Researcher: The target is ribonuclease VapC from Pseudomonadota, possibly one domain of it. Target sequence: MNGYLLDTNICIAWLKNRSIVAERVIAAGENQVFLCSPVKSELWYGACRSQRVKEHQAALLAFFVSMATLPFDDEAALRCGELRAHLARRGTPIGPYDIQIAAIGLTHGMTVVTNNVAEFSRVPDIRIEDWLIRT
The binder is a minibinder of 91 residues. Starting sequence: DDDDPRIYFYEPLPLEGTENEIPILGSELIKKEDYVLININLFFFSLDGELLDTVGFPTLHAKVSPDISEKEAKKILKKAFEEAKEIILNN

Folding the sequences together gives this model.
């Protein structure tokens, strides 16, 4: 197990001060929690379309420097293509950003942290945790 | 949790382009057993006092002694507040 990769919804919950997310980060260890470039893209889009663009961008840049970011690189891209073909053959596609997040997680042997468990569970061999529920 | 002790610190933060509203930088420290959580938000109020918008920072944390005093906790909160203020003003 090589750490935790946060999806966009979990990051949004963290920015909205859902304390359970921060508590789970503390329990996991700060150096075990990662972002990825598709998630950063989605968060930045949200800031850019907001009424407080500069302020949201400032908060996000502070957030981004606090964690390592995994890129959607060539290895993840090839895995993403294989995964997309597999899910299409089964008639169970998942969202275009979610499939990129899943591919990055599989490439690095990480647990994907998401509250969209039903969608990510379609991905073979993926490990998932939902940090918005208490266990 | 609703029962956790909390400390607050708020300060008006005039920003360019906000003549018709009142930006307020607010912060909250929540005491847990051996750590604190720190929430920082930039609120935008109308001149009539209606909340128009909020810009949130990710919840921060710091490890602390279970015996931390309120005075020590206030210092931690104020340090985080001033760092966020500098980020906002220097962006």
């Amino acid at each position: 197990m090589n750490g935790y990769l946060l999806d966009t919804n979990i990051c949004i919950a963290w920015l909205k001060n859902r304390s359970i997310v921060a508590e789970r980060v503390i329990a996991a260890g700060e150096n075990q929690v990662f972002l990825c470039s598709p998630v950063k893209s989605e968060l930045w889009y949200g800031a850019c379309r907001s009424q407080r663009v500069k302020e949201h961008q400032a908060a996000l840049l502070a957030f981004f420097v606090s964690m390592a970011t995994l890129p959607f690189d060539d290895e993840a891209a090839l895995r993403c293509g294989e995964l997309r073909a597999h899910l299409a053959r089964r008639g169970t596609p998942i969202g275009p950003y979610d499939i990129q997040i899943a591919a990055i997680g599989l490439t690095h042997g990480m647990t994907v942290v998401t509250n969209n468990v039903a969608e990510f569970s379609r991905v073979p061999d993926i490990r998932i945790e939902d940090w918005l529920i208490r266990t | 949790d609703d029962d956790d002790p909390r400390i607050y610190f708020y300060e008006p933060l005039p920003l360019e382009g906000t003549e018709n509203e009142i930006p307020i930088l607010g912060s909250e420290l929540i005491k847990k057993e051996d750590y604190v959580l720190i929430n920082i938000n930039l609120f935008f109020f109308s001149l009539d006092g209606e909340l128009l918008d909020t810009v949130g920072f990710p919840t921060l944390h710091a490890k602390v002694s279970p015996d931390i005093s309120e005075k020590e906790a206030k210092k931690i909160l104020k340090k985080a507040f001033e760092e966020a203020k500098e980020i906002i003003l220097n962006n």
What does the site look like, and how does the starting binder sit on it?

Modeller: Every structure and every binding outcome discussed here comes out of a model; none is a laboratory measurement. The site is mostly helical. Its greasy part includes the target's Trp14, Leu15, Val25, Ile26, Ala58, Ala59, Ala62 and Phe63. Around that lie charged residues, Glu23, Glu30, Arg52 and Glu55, and the polar Asn17. The binder lays strands 3 and 4 across this surface, helped by nearby loops and the end of its helix. Its Asn39 and Asn41 hydrogen-bond to the target's Asn17, and its Lys32 forms a salt bridge with the target's Glu23.

Researcher: The first step is Phe44→Arg/Phe57→Leu. Phe44, on strand 3, lies against the target's Arg52 and Glu55. Phe57, on strand 4, covers the target's Ala59, while its backbone hydrogen-bonds to Asn17. With both edits, is predicted binding to the target tightened or loosened?

Modeller: Loosened, by the look of it, and the predicted drop is large. The parent sequence stays as it was. The model finds no clear placement for this variant, so there are no new contacts to read. Arginine would bring a positive charge near the target's Arg52, which may hurt, but the two edits can't be separated here.

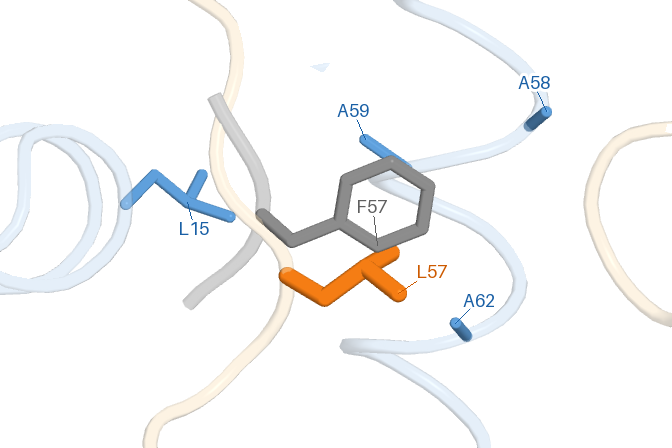
Close-up of Phe57→Leu, with the binder's old side chain in gray, the new one in orange, and the target's Leu15, Ala58, Ala59 and Ala62 in blue. These views use one predicted model apiece and draw its polar contacts as dashes; the text counts only contacts that most of the models share.

Researcher: Next is Pro58→Ile. This loop proline sits among the target's Trp14, Leu15 and Phe63. Would the variant be expected to bind the target weaker than the parent sequence, or stronger?

Modeller: Much weaker, most likely, according to the prediction, so proline stays. Isoleucine still meets Trp14 and Phe63 but loses Leu15. Nearby, the backbone of the binder's Thr59 lets go of Trp14, and the binder's Ile87 comes away from Ala58. Both side chains are greasy, so polarity is not the issue; the likelier loss is proline's stiffness, which helps hold a loop in shape.

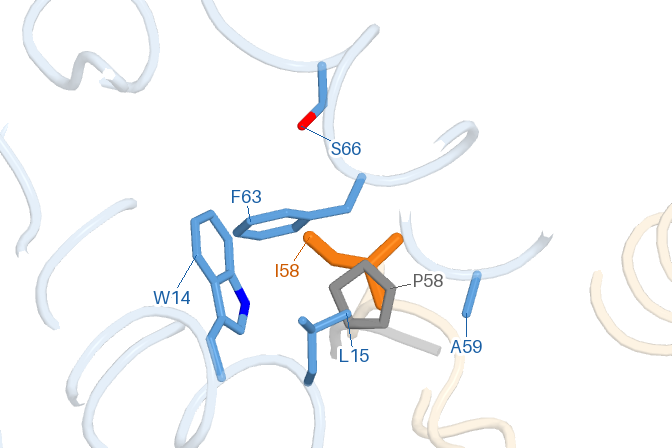
Close-up of Pro58→Ile, showing the target's Trp14, Leu15, Ala59, Phe63 and Ser66.

Researcher: Then Asp53→Glu, on strand 4. The aspartate forms a salt bridge with the target's Arg52. Tell me whether the variant gains or loses predicted affinity for the target.

Modeller: It gains affinity in the prediction, and Glu53 joins the parent sequence. The new side chain touches the target's Gln51 and Arg52 and hydrogen-bonds to His56, although the binder's Val55 no longer touches Arg52. Glutamate keeps the acidic group and is longer, which probably lets it reach more of this polar loop.

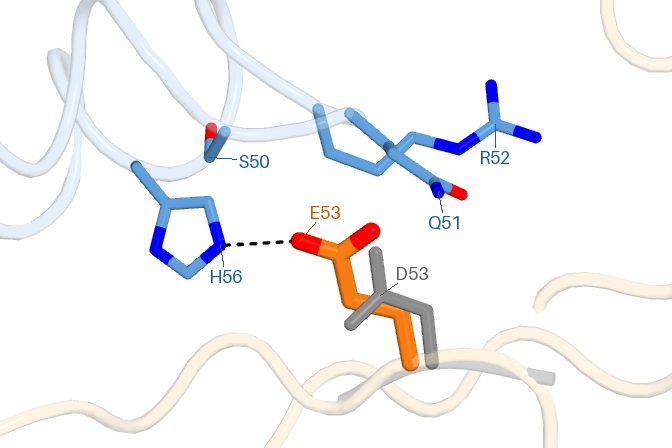
Close-up of Asp53→Glu beside the target's Ser50, Gln51, Arg52 and His56.

Researcher: The same position changes again in Glu53→Leu/Asn91→Arg. Glu53 has the contacts you just described. Asn91, at the binder's tail end, rests on the target's Ala58 and its side chain hydrogen-bonds to the backbone of Lys54. Would this variant be predicted to bind the target less well than the parent sequence?

Modeller: Yes, less well, in the model's estimate; neither edit is kept. Leu53 still touches Gln51, Arg52 and His56, but without the hydrogen bond. Arg91 reaches the target's Gln57, Ala58 and Leu61, so that end gains contacts. An uncharged leucine beside Arg52 is a plausible weakness, though the pairing leaves the blame unassigned.

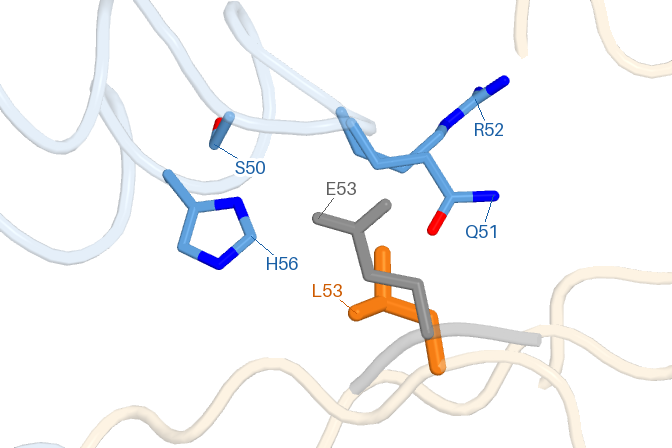
Close-up of Glu53→Leu, with the target's Ser50, Gln51, Arg52 and His56.

Researcher: Now Ile30→Gly, on strand 2. Ile30 has no steady contact with the target. Is modelled binding tightened or loosened?

Modeller: Loosened, by the look of it, and heavily so in the prediction. Ile30 remains in the parent sequence. Glycine touches nothing on the target either, but the effects show elsewhere: the backbones of the binder's Phe57 and Thr59 lose their hydrogen bonds to Asn17 and Trp14. Glu53 picks up a salt bridge with Arg52, which evidently doesn't compensate. Glycine has no side chain and is very flexible, so the strand may hold its shape less well.

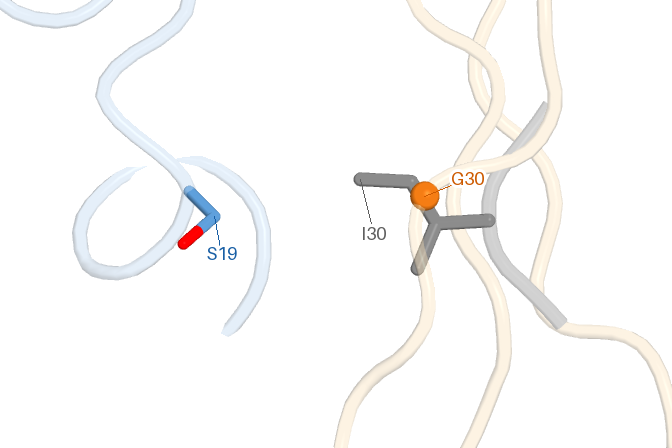
Close-up of Ile30→Gly, with the target's Ser19 drawn.

Researcher: Next, Phe57→Ile by itself. Phe57 still covers Ala59 and bonds to Asn17 through its backbone. Would the variant be expected to bind the target weaker than the parent sequence, or stronger?

Modeller: Weaker, most likely, by the prediction, so phenylalanine stays. The backbone bond to Asn17 survives, but the contact with Ala59 goes. The binder's Leu15 and Ile87 gain contacts with the target's Glu55 and Ala62, without making up the difference. Isoleucine is greasy but smaller than phenylalanine, and probably covers the alanine surface less fully.

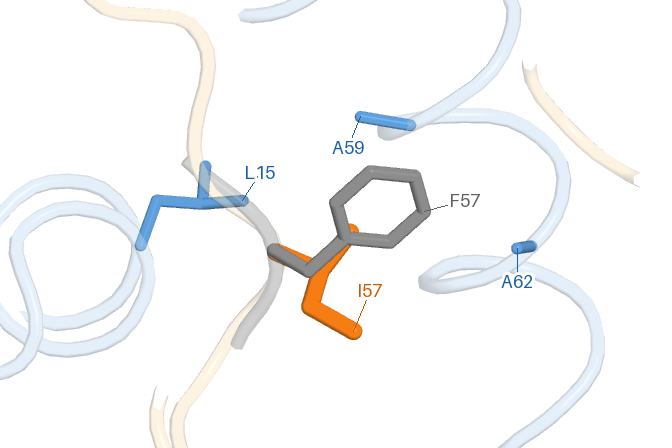
Close-up of Phe57→Ile against the target's Leu15, Ala59 and Ala62.

Researcher: Phe57 changes once more, in Phe57→Thr/His61→Val. On strand 5, His61 touches the target's Ile26 and Glu30 and hydrogen-bonds to Glu30. Tell me whether this variant gains or loses predicted affinity for the target.

Modeller: It loses affinity, by a large predicted margin, and the parent sequence is unchanged. Thr57 keeps only the backbone bond to Asn17. Val61 touches Ala22 and Ile26 but gives up Glu30. The binder's Tyr35 moves its contact from Ile26 to Glu23, and Ile87 leaves Ala58. Threonine is small and partly polar, a poor stand-in for a large ring, but the shares of the two edits can't be told apart.

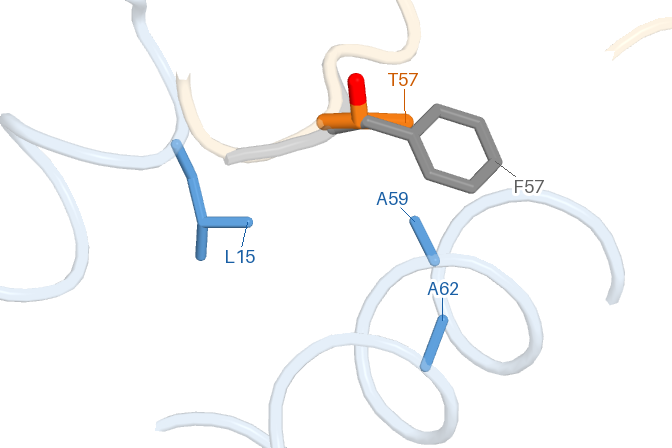
Close-up of Phe57→Thr, showing the target's Leu15, Ala59 and Ala62.

Researcher: The next edit is Leu37→Phe, on strand 3. Leu37 only grazes the target's Ser19, Ala22, Glu23 and Ile26. Would the variant be predicted to bind the target less well than the parent sequence?

Modeller: Yes, less well, in the prediction, so leucine stays. Phe37 presses more firmly on those same four residues, so the contacts don't explain the result. Crowding by the larger ring is one possibility.

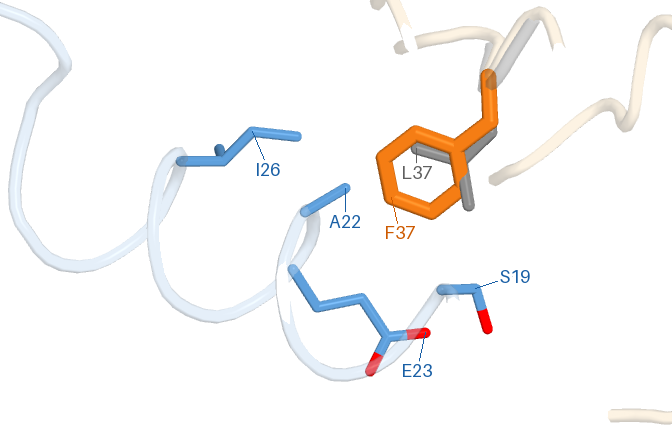
Close-up of Leu37→Phe, with the target's Ser19, Ala22, Glu23 and Ile26.

Researcher: Now two loop positions, Leu15→Ala/Glu21→Arg. The binder's Leu15 brushes the target's Glu55, and Glu21 forms a salt bridge with Arg52. Is modelled binding tightened or loosened?

Modeller: Loosened, by the look of it, with a large predicted loss; neither edit goes forward. No clear placement emerges, so new contacts can't be described. Arg21 would put like charges together at Arg52, a likely penalty, but Leu15 shrinks at the same time.

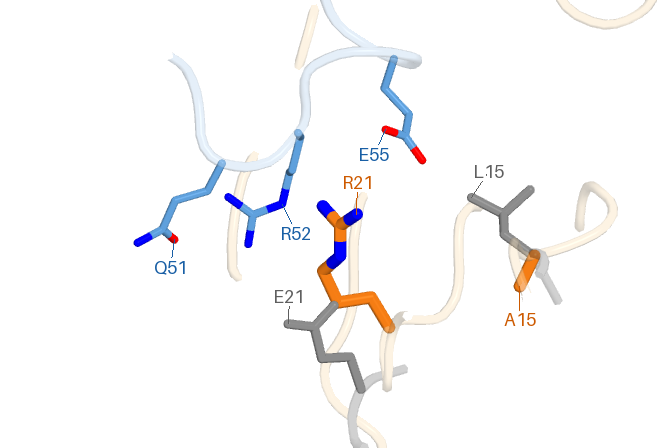
Close-up of Leu15→Ala and Glu21→Arg near the target's Gln51, Arg52 and Glu55.

Researcher: Next comes Ile30→Phe/Val55→Glu. Ile30 is the residue without steady target contact; the binder's Val55, on strand 4, lies against the target's Glu55 and His56. Would this variant be expected to bind the target weaker than the parent sequence, or stronger?

Modeller: Far weaker, most likely, as the model sees it. Both original residues stay. Again the pose is too uncertain to read. A glutamate at binder position 55 would face the target's own Glu55, and two negative charges repel, but the change at Ile30 may matter as well.

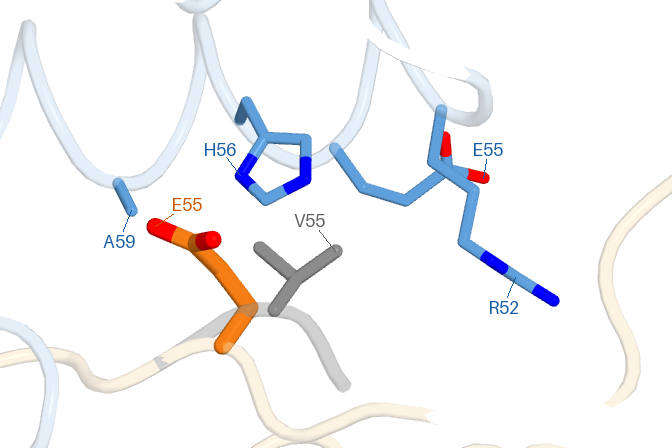
Close-up of Val55→Glu, with the target's Arg52, Glu55, His56 and Ala59.

Researcher: Then Val55→Thr/Gly56→Leu. Val55 has the same contacts as before, and its neighbour Gly56 just meets the target's Leu15 and Ala59. Tell me whether the variant gains or loses predicted affinity for the target.

Modeller: It loses affinity, and the predicted loss is large, so the parent sequence stands. The model gives no dependable placement. Leucine is far bulkier than glycine and may not fit so close to the target, but threonine's part remains unknown.

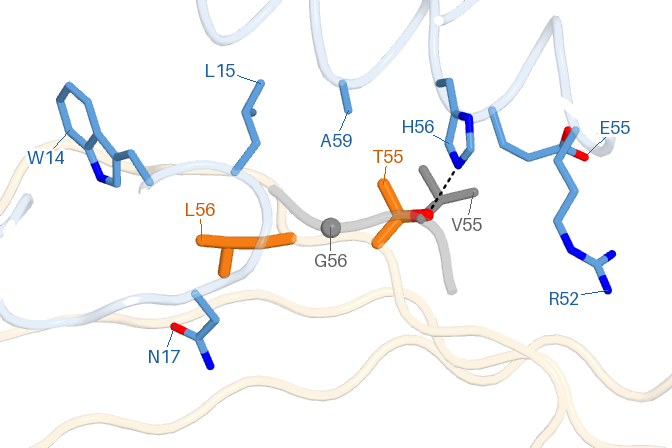
Close-up of Val55→Thr and Gly56→Leu, with the target's Trp14, Leu15, Asn17, Arg52, Glu55, His56 and Ala59.

Researcher: Phe44→Glu is next, alone. Phe44 still rests on Arg52 and Glu55. Would the variant be predicted to bind the target less well than the parent sequence?

Modeller: Yes, much less well, in the prediction; Phe44 stays. Glu44 does form a salt bridge with Arg52, but it loses the target's Glu55, and the backbone of Phe57 loses Asn17. The binder's Leu37 gains contact with Glu23. A negative charge close to the target's Glu55 is probably unwelcome, and one salt bridge doesn't offset it.

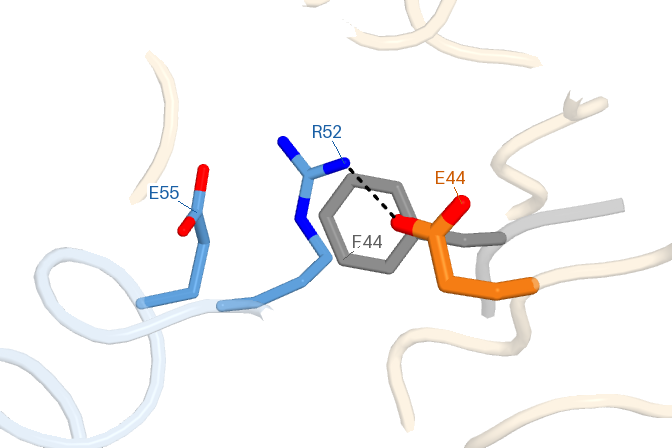
Close-up of Phe44→Glu beside the target's Arg52 and Glu55.

Researcher: Back to strand 4 with Glu53→Phe. Glu53 touches Gln51 and Arg52 and hydrogen-bonds to His56. Is modelled binding tightened or loosened?

Modeller: Loosened, by the look of it, and by a wide predicted margin. Glu53 is kept. The complex has no clear pose, so the contacts offer no explanation. Phenylalanine can't supply the negative charge that suits Arg52, which is the likeliest reason.

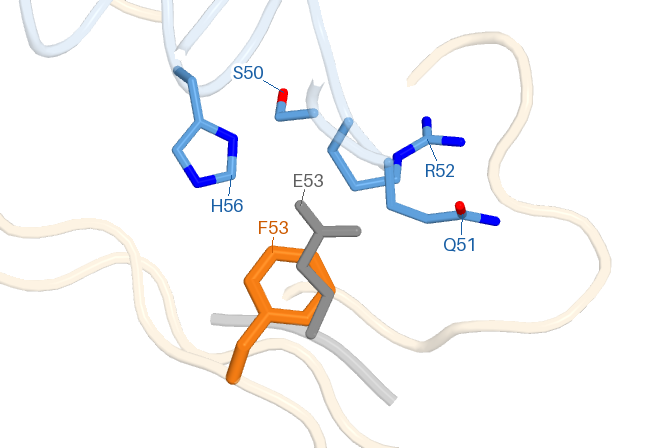
Close-up of Glu53→Phe, with the target's Ser50, Gln51, Arg52 and His56.

Researcher: The next step is Pro12→Glu/His61→Phe. Pro12, on strand 1, has no steady target contact. His61 touches Ile26 and Glu30, with a hydrogen bond to Glu30. Would this variant be expected to bind the target weaker than the parent sequence, or stronger?

Modeller: Stronger, most likely, by the prediction, and both edits enter the parent sequence. Phe61 meets Val25, Ile26 and Glu30, giving up the hydrogen bond. The binder's Tyr35 and Leu37 also gain contacts with Glu23. Glu12 touches nothing on the target. A greasy ring should suit Val25 and Ile26, but the edits come together, so the gain can't be assigned to Phe61 alone.

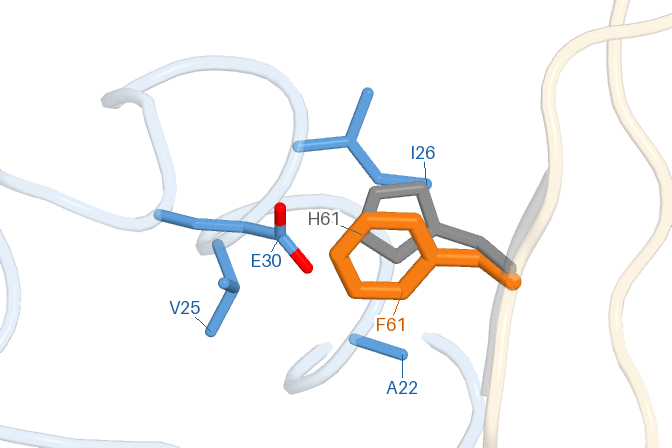
Close-up of His61→Phe, with the target's Ala22, Val25, Ile26 and Glu30.

Researcher: Now Glu21→Ile/Ala73→Leu. Glu21 holds its salt bridge with Arg52; Ala73, on the helix, has no steady target contact. Tell me whether the variant gains or loses predicted affinity for the target.

Modeller: It gains affinity in the prediction, and both edits are carried forward. Neither new side chain has a steady contact with the target. Instead, the backbones of the binder's Glu16 and Gly17 now hydrogen-bond to Arg52, and its Leu15 settles on Glu55. Those contacts may replace the lost salt bridge, but which edit brings them is unclear.

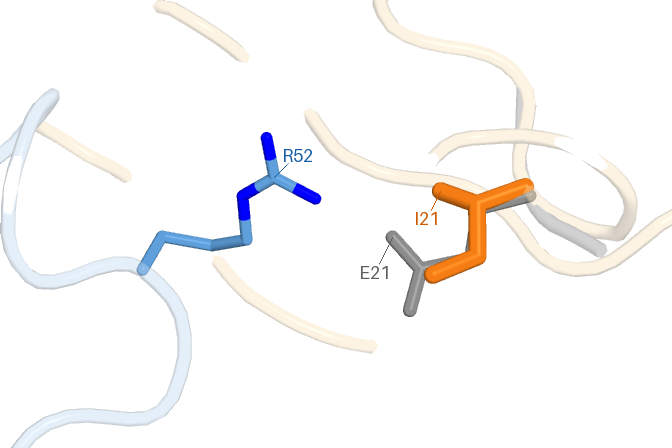
Close-up of Glu21→Ile, with the target's Arg52.

Researcher: Next, Phe57→His/Phe61→Met. In this parent sequence Phe57 covers Ala59 and Ala62 and keeps its backbone bond to Asn17, while Phe61 lies on Val25, Ile26 and Glu30. Would the variant be predicted to bind the target less well than the parent sequence?

Modeller: Yes, far less well, in the prediction, so both phenylalanines remain. His57 keeps the backbone bond but neither alanine, and Met61 touches only Ile26. The binder's Leu15, Glu16 and Lys32 also lose their contacts with Glu55, Arg52 and Glu23. Histidine is more polar than phenylalanine and suits a greasy patch less, though Met61 may share the blame.

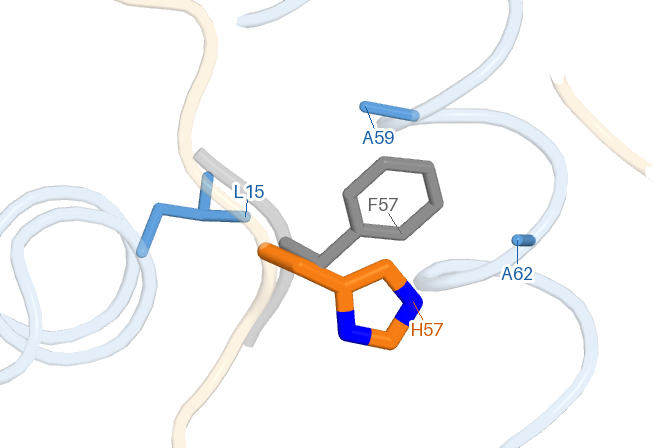
Close-up of Phe57→His, with the target's Leu15, Ala59 and Ala62.

Researcher: Then Gly56→Ser alone. Gly56 makes only passing contact with the target's Leu15 and Ala59. Is modelled binding tightened or loosened?

Modeller: Loosened, by the look of the prediction, and glycine stays. Ser56 gains a hydrogen bond to the backbone of the target's Leu15, so the contacts don't account for the loss. Even a small side chain may be too much here.

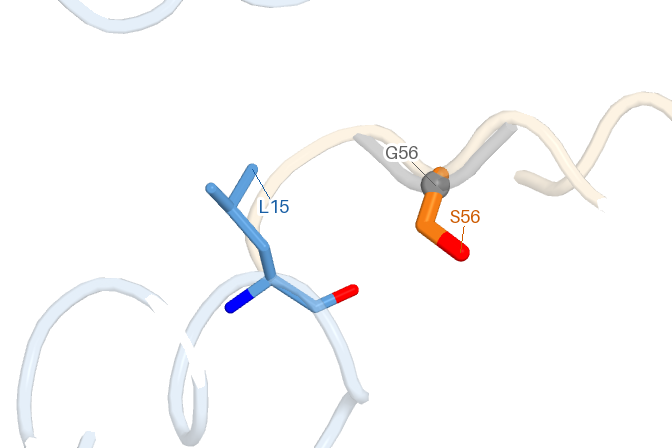
Close-up of Gly56→Ser beside the target's Leu15.

Researcher: And Leu15→Val/Phe44→Leu? The binder's Leu15 rests on the target's Glu55, and Phe44 on Arg52 and Glu55. Would this variant be expected to bind the target weaker than the parent sequence, or stronger?

Modeller: Much weaker, most likely, on the model's reckoning, and neither edit is kept. Val15 only skims Arg52 and Glu55, and Leu44 keeps Arg52 but loses Glu55. Both new side chains are smaller, so they probably cover less of the target, but their effects can't be separated.

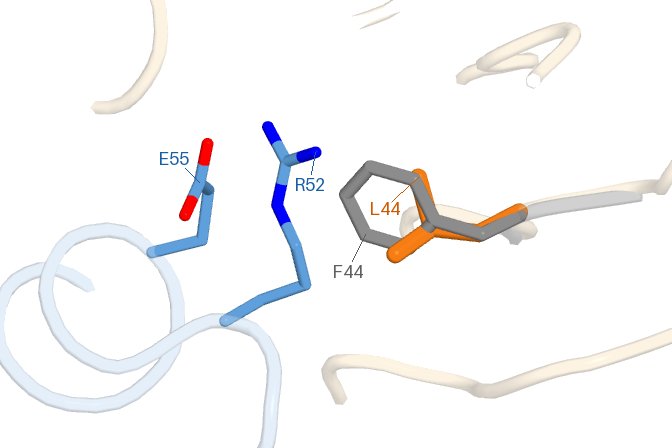
Close-up of Phe44→Leu, with the target's Arg52 and Glu55.

Researcher: Which sequence ends up best overall?

Modeller: The one carrying Pro12→Glu, Glu21→Ile, Asp53→Glu, His61→Phe and Ala73→Leu, predicted to bind far more strongly than the start. Final sequence: DDDDPRIYFYEELPLEGTENIIPILGSELIKKEDYVLININLFFFSLDGELLETVGFPTLFAKVSPDISEKELKKILKKAFEEAKEIILNN

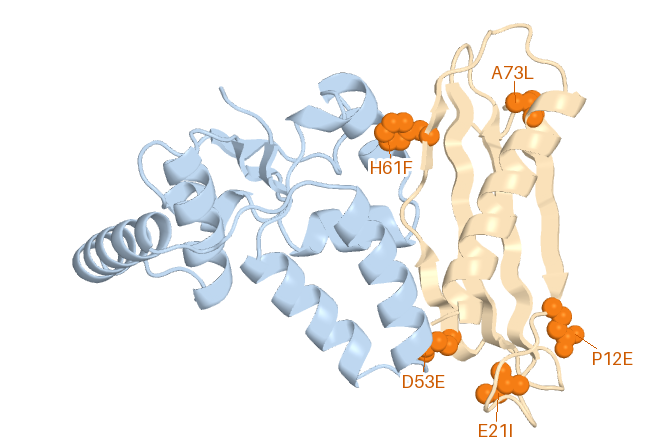
The whole final complex, with the target in pale blue, the binder in pale orange, and the side chains that differ from the start as orange spheres.

Researcher: So what does this target want from a binder?

Modeller: The predictions favor a large greasy ring at position 57, over the target's Ala59 and Ala62. Isoleucine alone falls short there, and leucine, threonine and histidine do so in pairs. They also favor phenylalanine at 44, against Arg52 and Glu55: glutamate alone does badly despite its salt bridge, and arginine and leucine fail in company. Position 53 calls for an acid near Arg52 and His56, with glutamate ahead of aspartate. Phenylalanine at 61 looks promising over Val25 and Ile26, though its gain arrives alongside Glu12.

Shape matters too. The predictions favor proline at 58, glycine at 56 and leucine at 37, even where a replacement gains contacts. Ile30 touches nothing on the target, yet glycine there is costly. Leu15 and Val55 are best left alone for now, since their replacements are only tested in pairs. The salt bridge from Glu21 appears expendable, at least when Ile21 comes with Leu73.

Asn39, Asn41 and Thr59 hydrogen-bond to Asn17, and Lys32 and Tyr35 engage Glu23; these persist in the final model, but no edit tests them. What to avoid, then, is shrinking the ring at 57, putting a charge at 44, losing the acid at 53, or judging an edit only by the contacts it adds.